A nanobody against the PKD domain of polycystin-1

The starting design was a 121-residue nanobody that sat with its CDR3 loop along a strand of a PKD domain from human polycystin-1. All structures and binding outcomes described here were computed rather than measured.

Target: LRATPSPEARVLQGVLVRYSPVVEAGSDMVFRWTINDKQSLTFQNVVFNVIYQSAAVFKLSLTASNHVSNVTVNYNVTVERMNRMQ

Starting nanobody: EVQLVESGGGVVQPGRSLRLSCAASGFTFSDYSMHWVRQAPGKGLEWIGNIWSGGSTNYNPSLKSLVTISRDDSTNTLYLQMNSLRAEDTAIYYCARSATASYSYYDIDYWGKGTLVTVSS

Numbering is sequential along each chain and follows no antibody scheme. CDR3 residues Ser104, Tyr106 and Ile108 formed backbone hydrogen bonds with the target's Gln53, Ile51 and Asn49, much like an added sheet strand. Between them, Tyr105 and Asp107 faced hydrophobic target residues. In the framework, Val37, Leu45 and Trp111 gathered around target Leu16, while Trp47 lay against target Gly14, Ile51 and Gln53. Each candidate was made from the baseline, the best design up to that point.

The S104F candidate was predicted to bind worse. Like serine, phenylalanine bonded to the target's Gln53 backbone and touched Phe58. New contacts even appeared further along CDR3, so the contacts did not explain the decline.

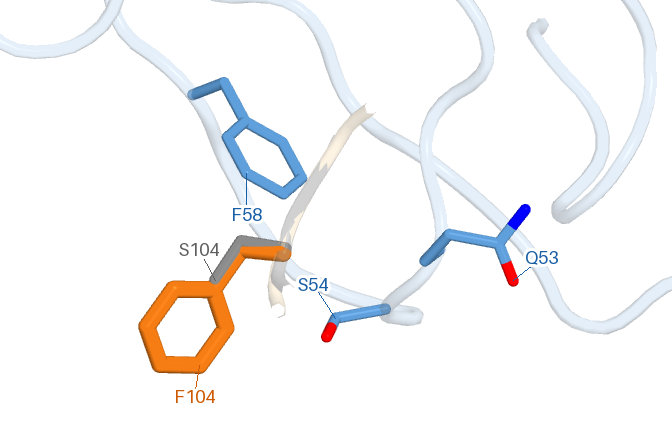
S104F near target Gln53 and Phe58, with the old side chain gray, the new one orange and target residues blue. These views use one predicted model apiece and draw its polar contacts as dashes; only those that persist from model to model count as bonds in the text.

Next came T100S, Y106L and I108S together, and modelled binding was far weaker than the baseline's. Thr100 had no steady partner, but Tyr106 and Ile108 had both rested on target Ile51. The candidate could not be placed reliably. Lost packing may have been responsible, though no single change could be blamed.

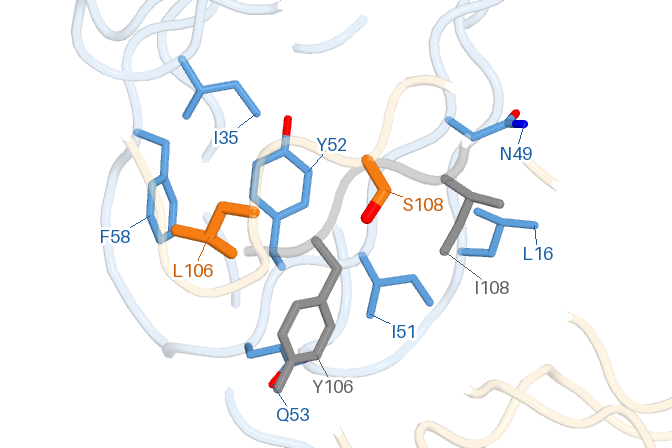
Y106L and I108S near target Asn49, Ile51 and Gln53.

When Y105V was modelled, it appeared to impair binding severely. Tyr105 had lain against the target's Ile35, Val50 and Tyr52, and with valine no dependable arrangement emerged. A short, branched side chain probably could not cover the surface that the aromatic ring had spanned.

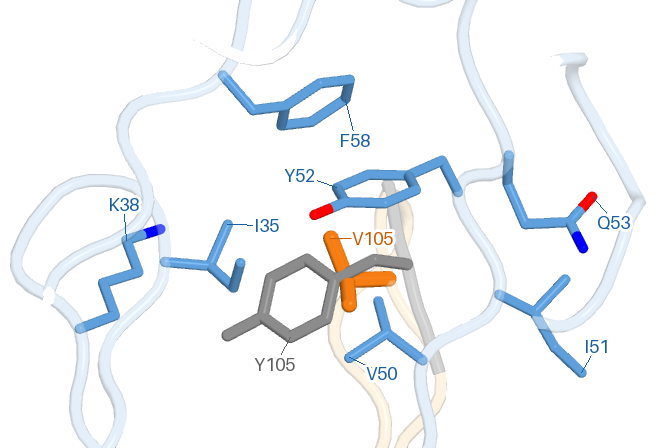
Y105V near target Ile35, Val50 and Tyr52.

With D107L, the predicted hold on the target was neither firmer nor looser. Aspartate had touched target Phe48, and leucine also reached Ile35, Leu41 and Val50. However, Tyr105 lost target Val50 and Trp111 lost target Leu16, perhaps offsetting the added hydrophobic contact.

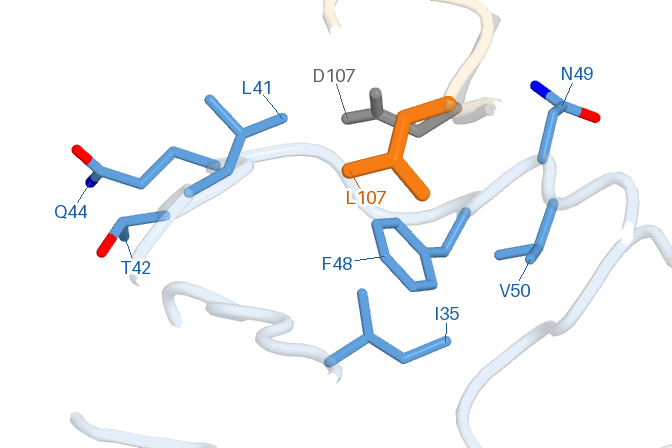
D107L near target Ile35, Leu41, Phe48 and Val50.

Combining A99P, S102D and S104G in CDR3 did essentially nothing to computed binding. Proline settled against target Leu41, which alanine had only grazed, and position 102 still had no steady partner. Glycine gave up target Phe58 but added a backbone bond to Ser54. The starting design remained the baseline.

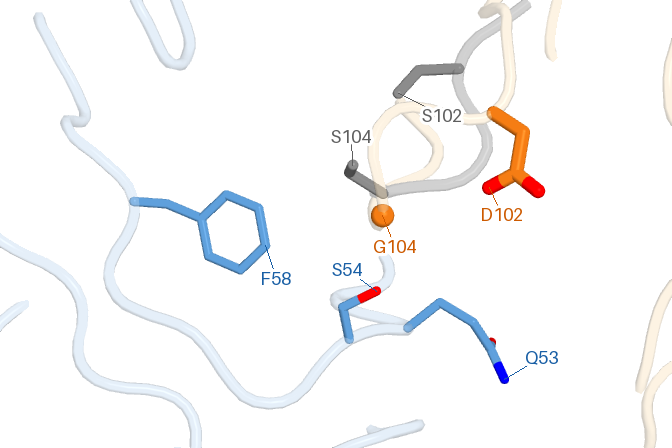
S104G and S102D, with target Gln53, Ser54 and Phe58.

The candidate carrying S104G, D107V and Y110Q was predicted to bind better and became the baseline. Gly104 again bonded to the target's Gln53 and Ser54, and Val107 reached target Phe43 as well as Phe48. Position 110 had no steady contact before or after, while binder Asn58 and Tyr106 gained hydrogen bonds to target Gln53. Replacing a charge with a compact hydrophobic group beside aromatic rings plausibly helped, but that change was not isolated.

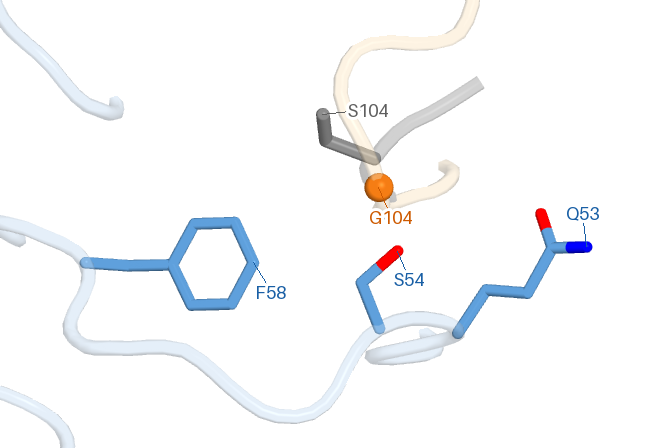
S104G near target Gln53, Ser54 and Phe58.

For Y106L, modelled binding was on par with the new baseline, and the change was not kept. Leucine preserved the backbone bond to target Ile51 and still touched Gln53, but lost tyrosine's packing against Ile51 and its hydrogen bond to Gln53. The ring therefore seemed dispensable.

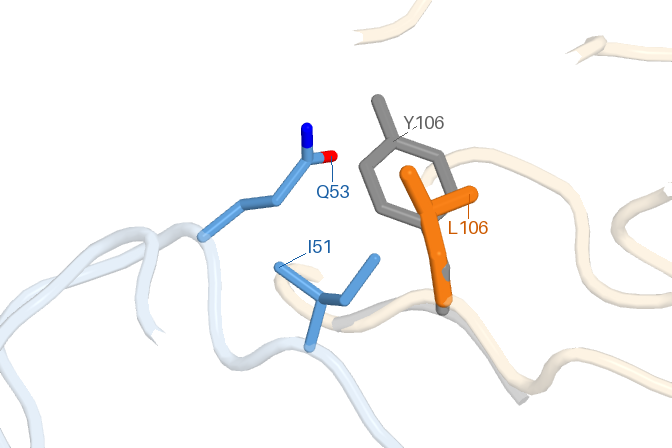
Y106L near target Ile51 and Gln53.

Modelling V107I suggested that it probably impaired binding. Isoleucine met the same target residues as valine, Phe43 and Phe48, while framework Pro61 lost target Met82 and other contacts formed. The extra carbon may have fitted less comfortably, but the contacts gave no clear cause.

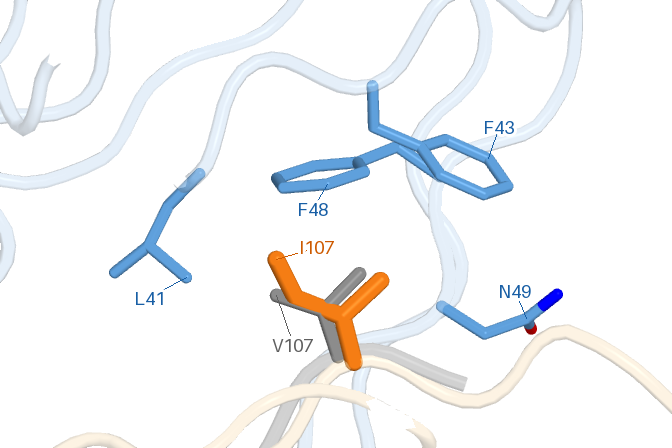
V107I near target Phe43 and Phe48.

With G104E, the predicted hold was slightly firmer, and the change was carried forward. Glutamate kept glycine's backbone bonds to the target's Gln53 and Ser54 and added packing against Ser54 and Phe58. That may have narrowly outweighed the loss of the hydrogen bonds from binder Asn58 and Tyr106 to target Gln53.

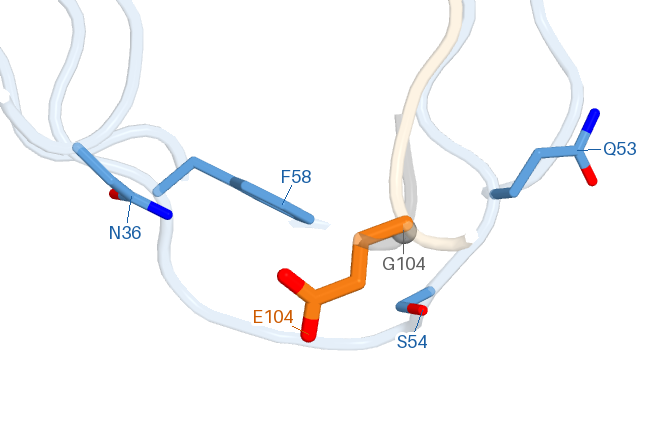
G104E near target Gln53, Ser54 and Phe58.

I108V reduced computed binding. The backbone bond to target Asn49 survived, but isoleucine's side-chain contacts with Asn49 and Ile51 did not. Valine, one carbon smaller, apparently lacked the reach.

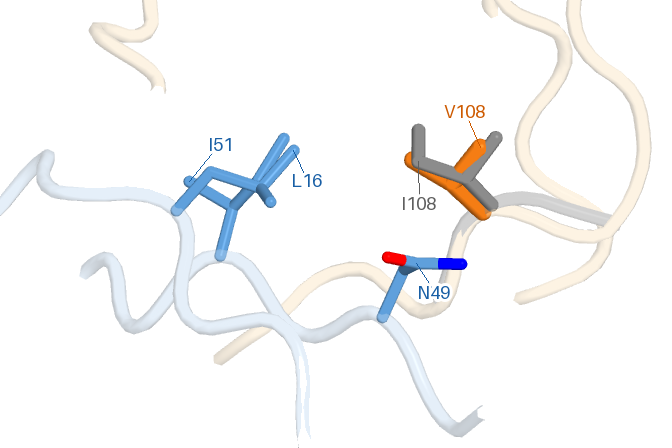
I108V near target Leu16, Asn49 and Ile51.

The V107N candidate was predicted to bind worse. Asparagine still touched the target's Phe43 and Phe48 and added a hydrogen bond to the Asn49 backbone, while binder Glu104 lost target Ser54. The new bond may not have repaid the cost of putting a polar amide against hydrophobic rings.

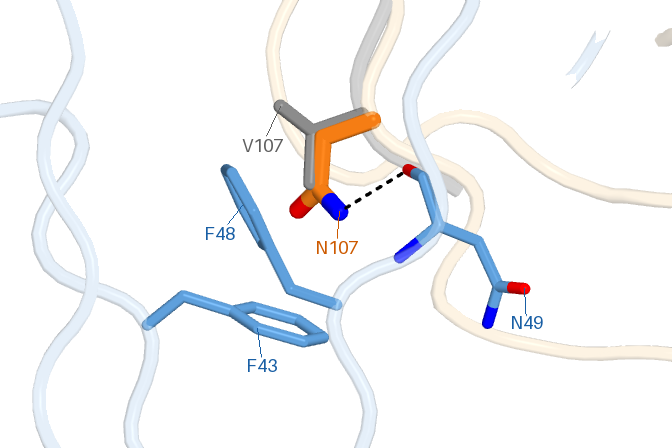
V107N near target Phe43, Phe48 and Asn49.

For E104L, Y105V and V107Y together, modelled binding was far weaker than the baseline's. Leu104 kept the backbone bond to target Gln53 but lost Ser54 and Phe58. Val105 touched target Val50 and Tyr52, where tyrosine had spanned Ile35, Tyr52 and Phe58. Tyr107 retained valine's partners and bonded to target Asn45. Given its earlier result alone, Y105V was a likely contributor.

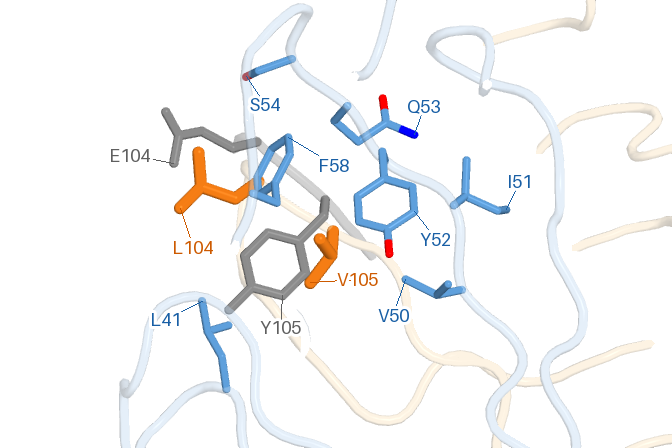
Y105V and E104L near target Val50, Tyr52, Ser54 and Phe58.

When E104Q was modelled, it appeared to leave binding unaffected, so glutamate stayed. Glutamine reproduced the contacts with the target's Gln53, Ser54 and Phe58, suggesting that shape mattered here more than negative charge.

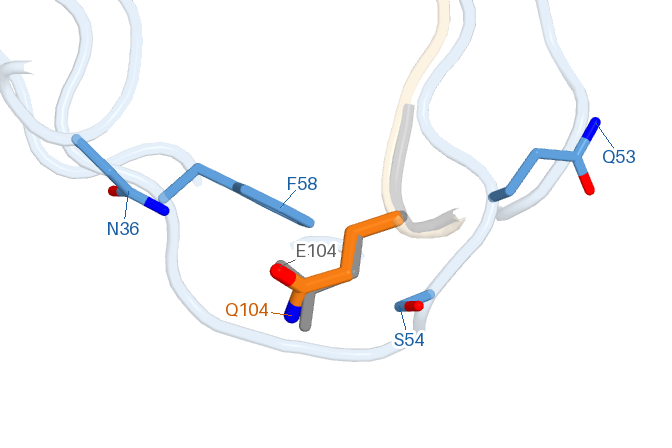
E104Q near target Gln53, Ser54 and Phe58.

With V107F, the predicted hold was looser than the baseline's. Phenylalanine added target Leu41 to valine's Phe43 and Phe48, but binder Glu104 no longer packed against target Ser54. The bulky ring may have shifted the loop.

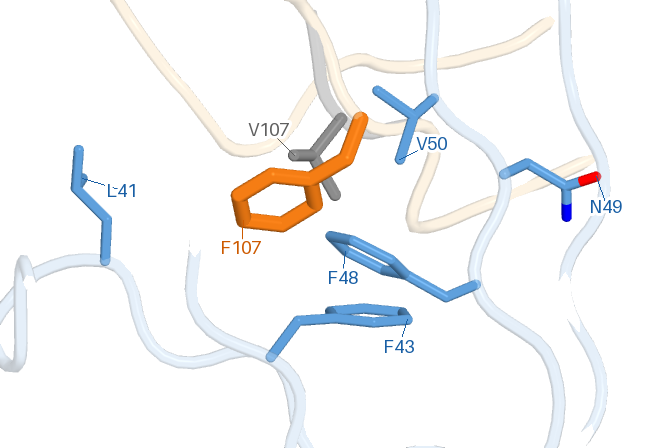
V107F near target Leu41, Phe43 and Phe48.

Y106S improved computed binding and was kept. Serine retained the backbone bond to target Ile51 and traded tyrosine's packing for a hydrogen bond to Gln53. His35 in CDR1 now touched target Ile51, and Asn50 in CDR2 bonded to target Gln53. Since leucine had made no difference, a small polar residue may have helped by letting these neighbours approach.

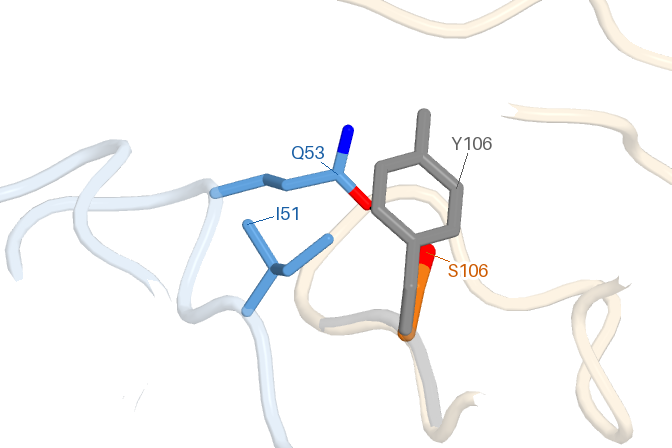
Y106S near target Ile51 and Gln53.

That candidate was the best overall, differing from the start by S104E, Y106S, D107V and Y110Q. It was predicted to bind far better than the starting design, with moderate confidence in the modelled interface.

Final nanobody: EVQLVESGGGVVQPGRSLRLSCAASGFTFSDYSMHWVRQAPGKGLEWIGNIWSGGSTNYNPSLKSLVTISRDDSTNTLYLQMNSLRAEDTAIYYCARSATASYEYSVIDQWGKGTLVTVSS

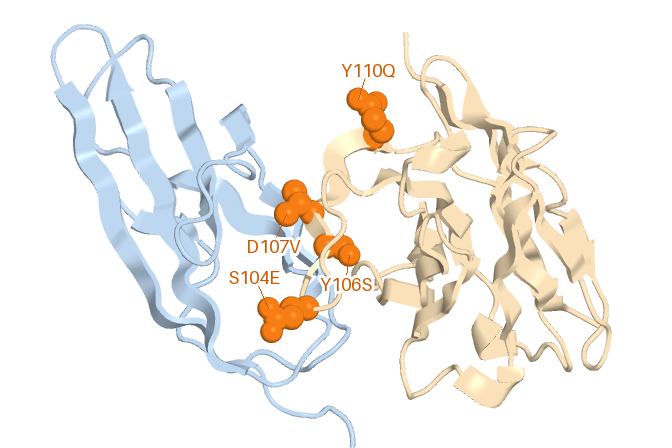
The final complex, with the target pale blue, the binder pale orange and side chains that differ from the start as orange spheres.

The predictions favored a CDR3 whose backbone paired with the target from Asn49 to Ser54, with hydrophobic framework residues covering target Leu16. They preferred tyrosine at binder position 105, against target Ile35, Tyr52 and Phe58, and isoleucine at 108, against target Asn49 and Ile51. They also favored compact valine at 107 beside target Phe48, small polar serine at 106 beside target Gln53, and glutamate or glutamine at 104. They argued against shrinking 105 or 108 to valine, placing phenylalanine at 104, or replacing Val107 with asparagine, phenylalanine or probably even isoleucine.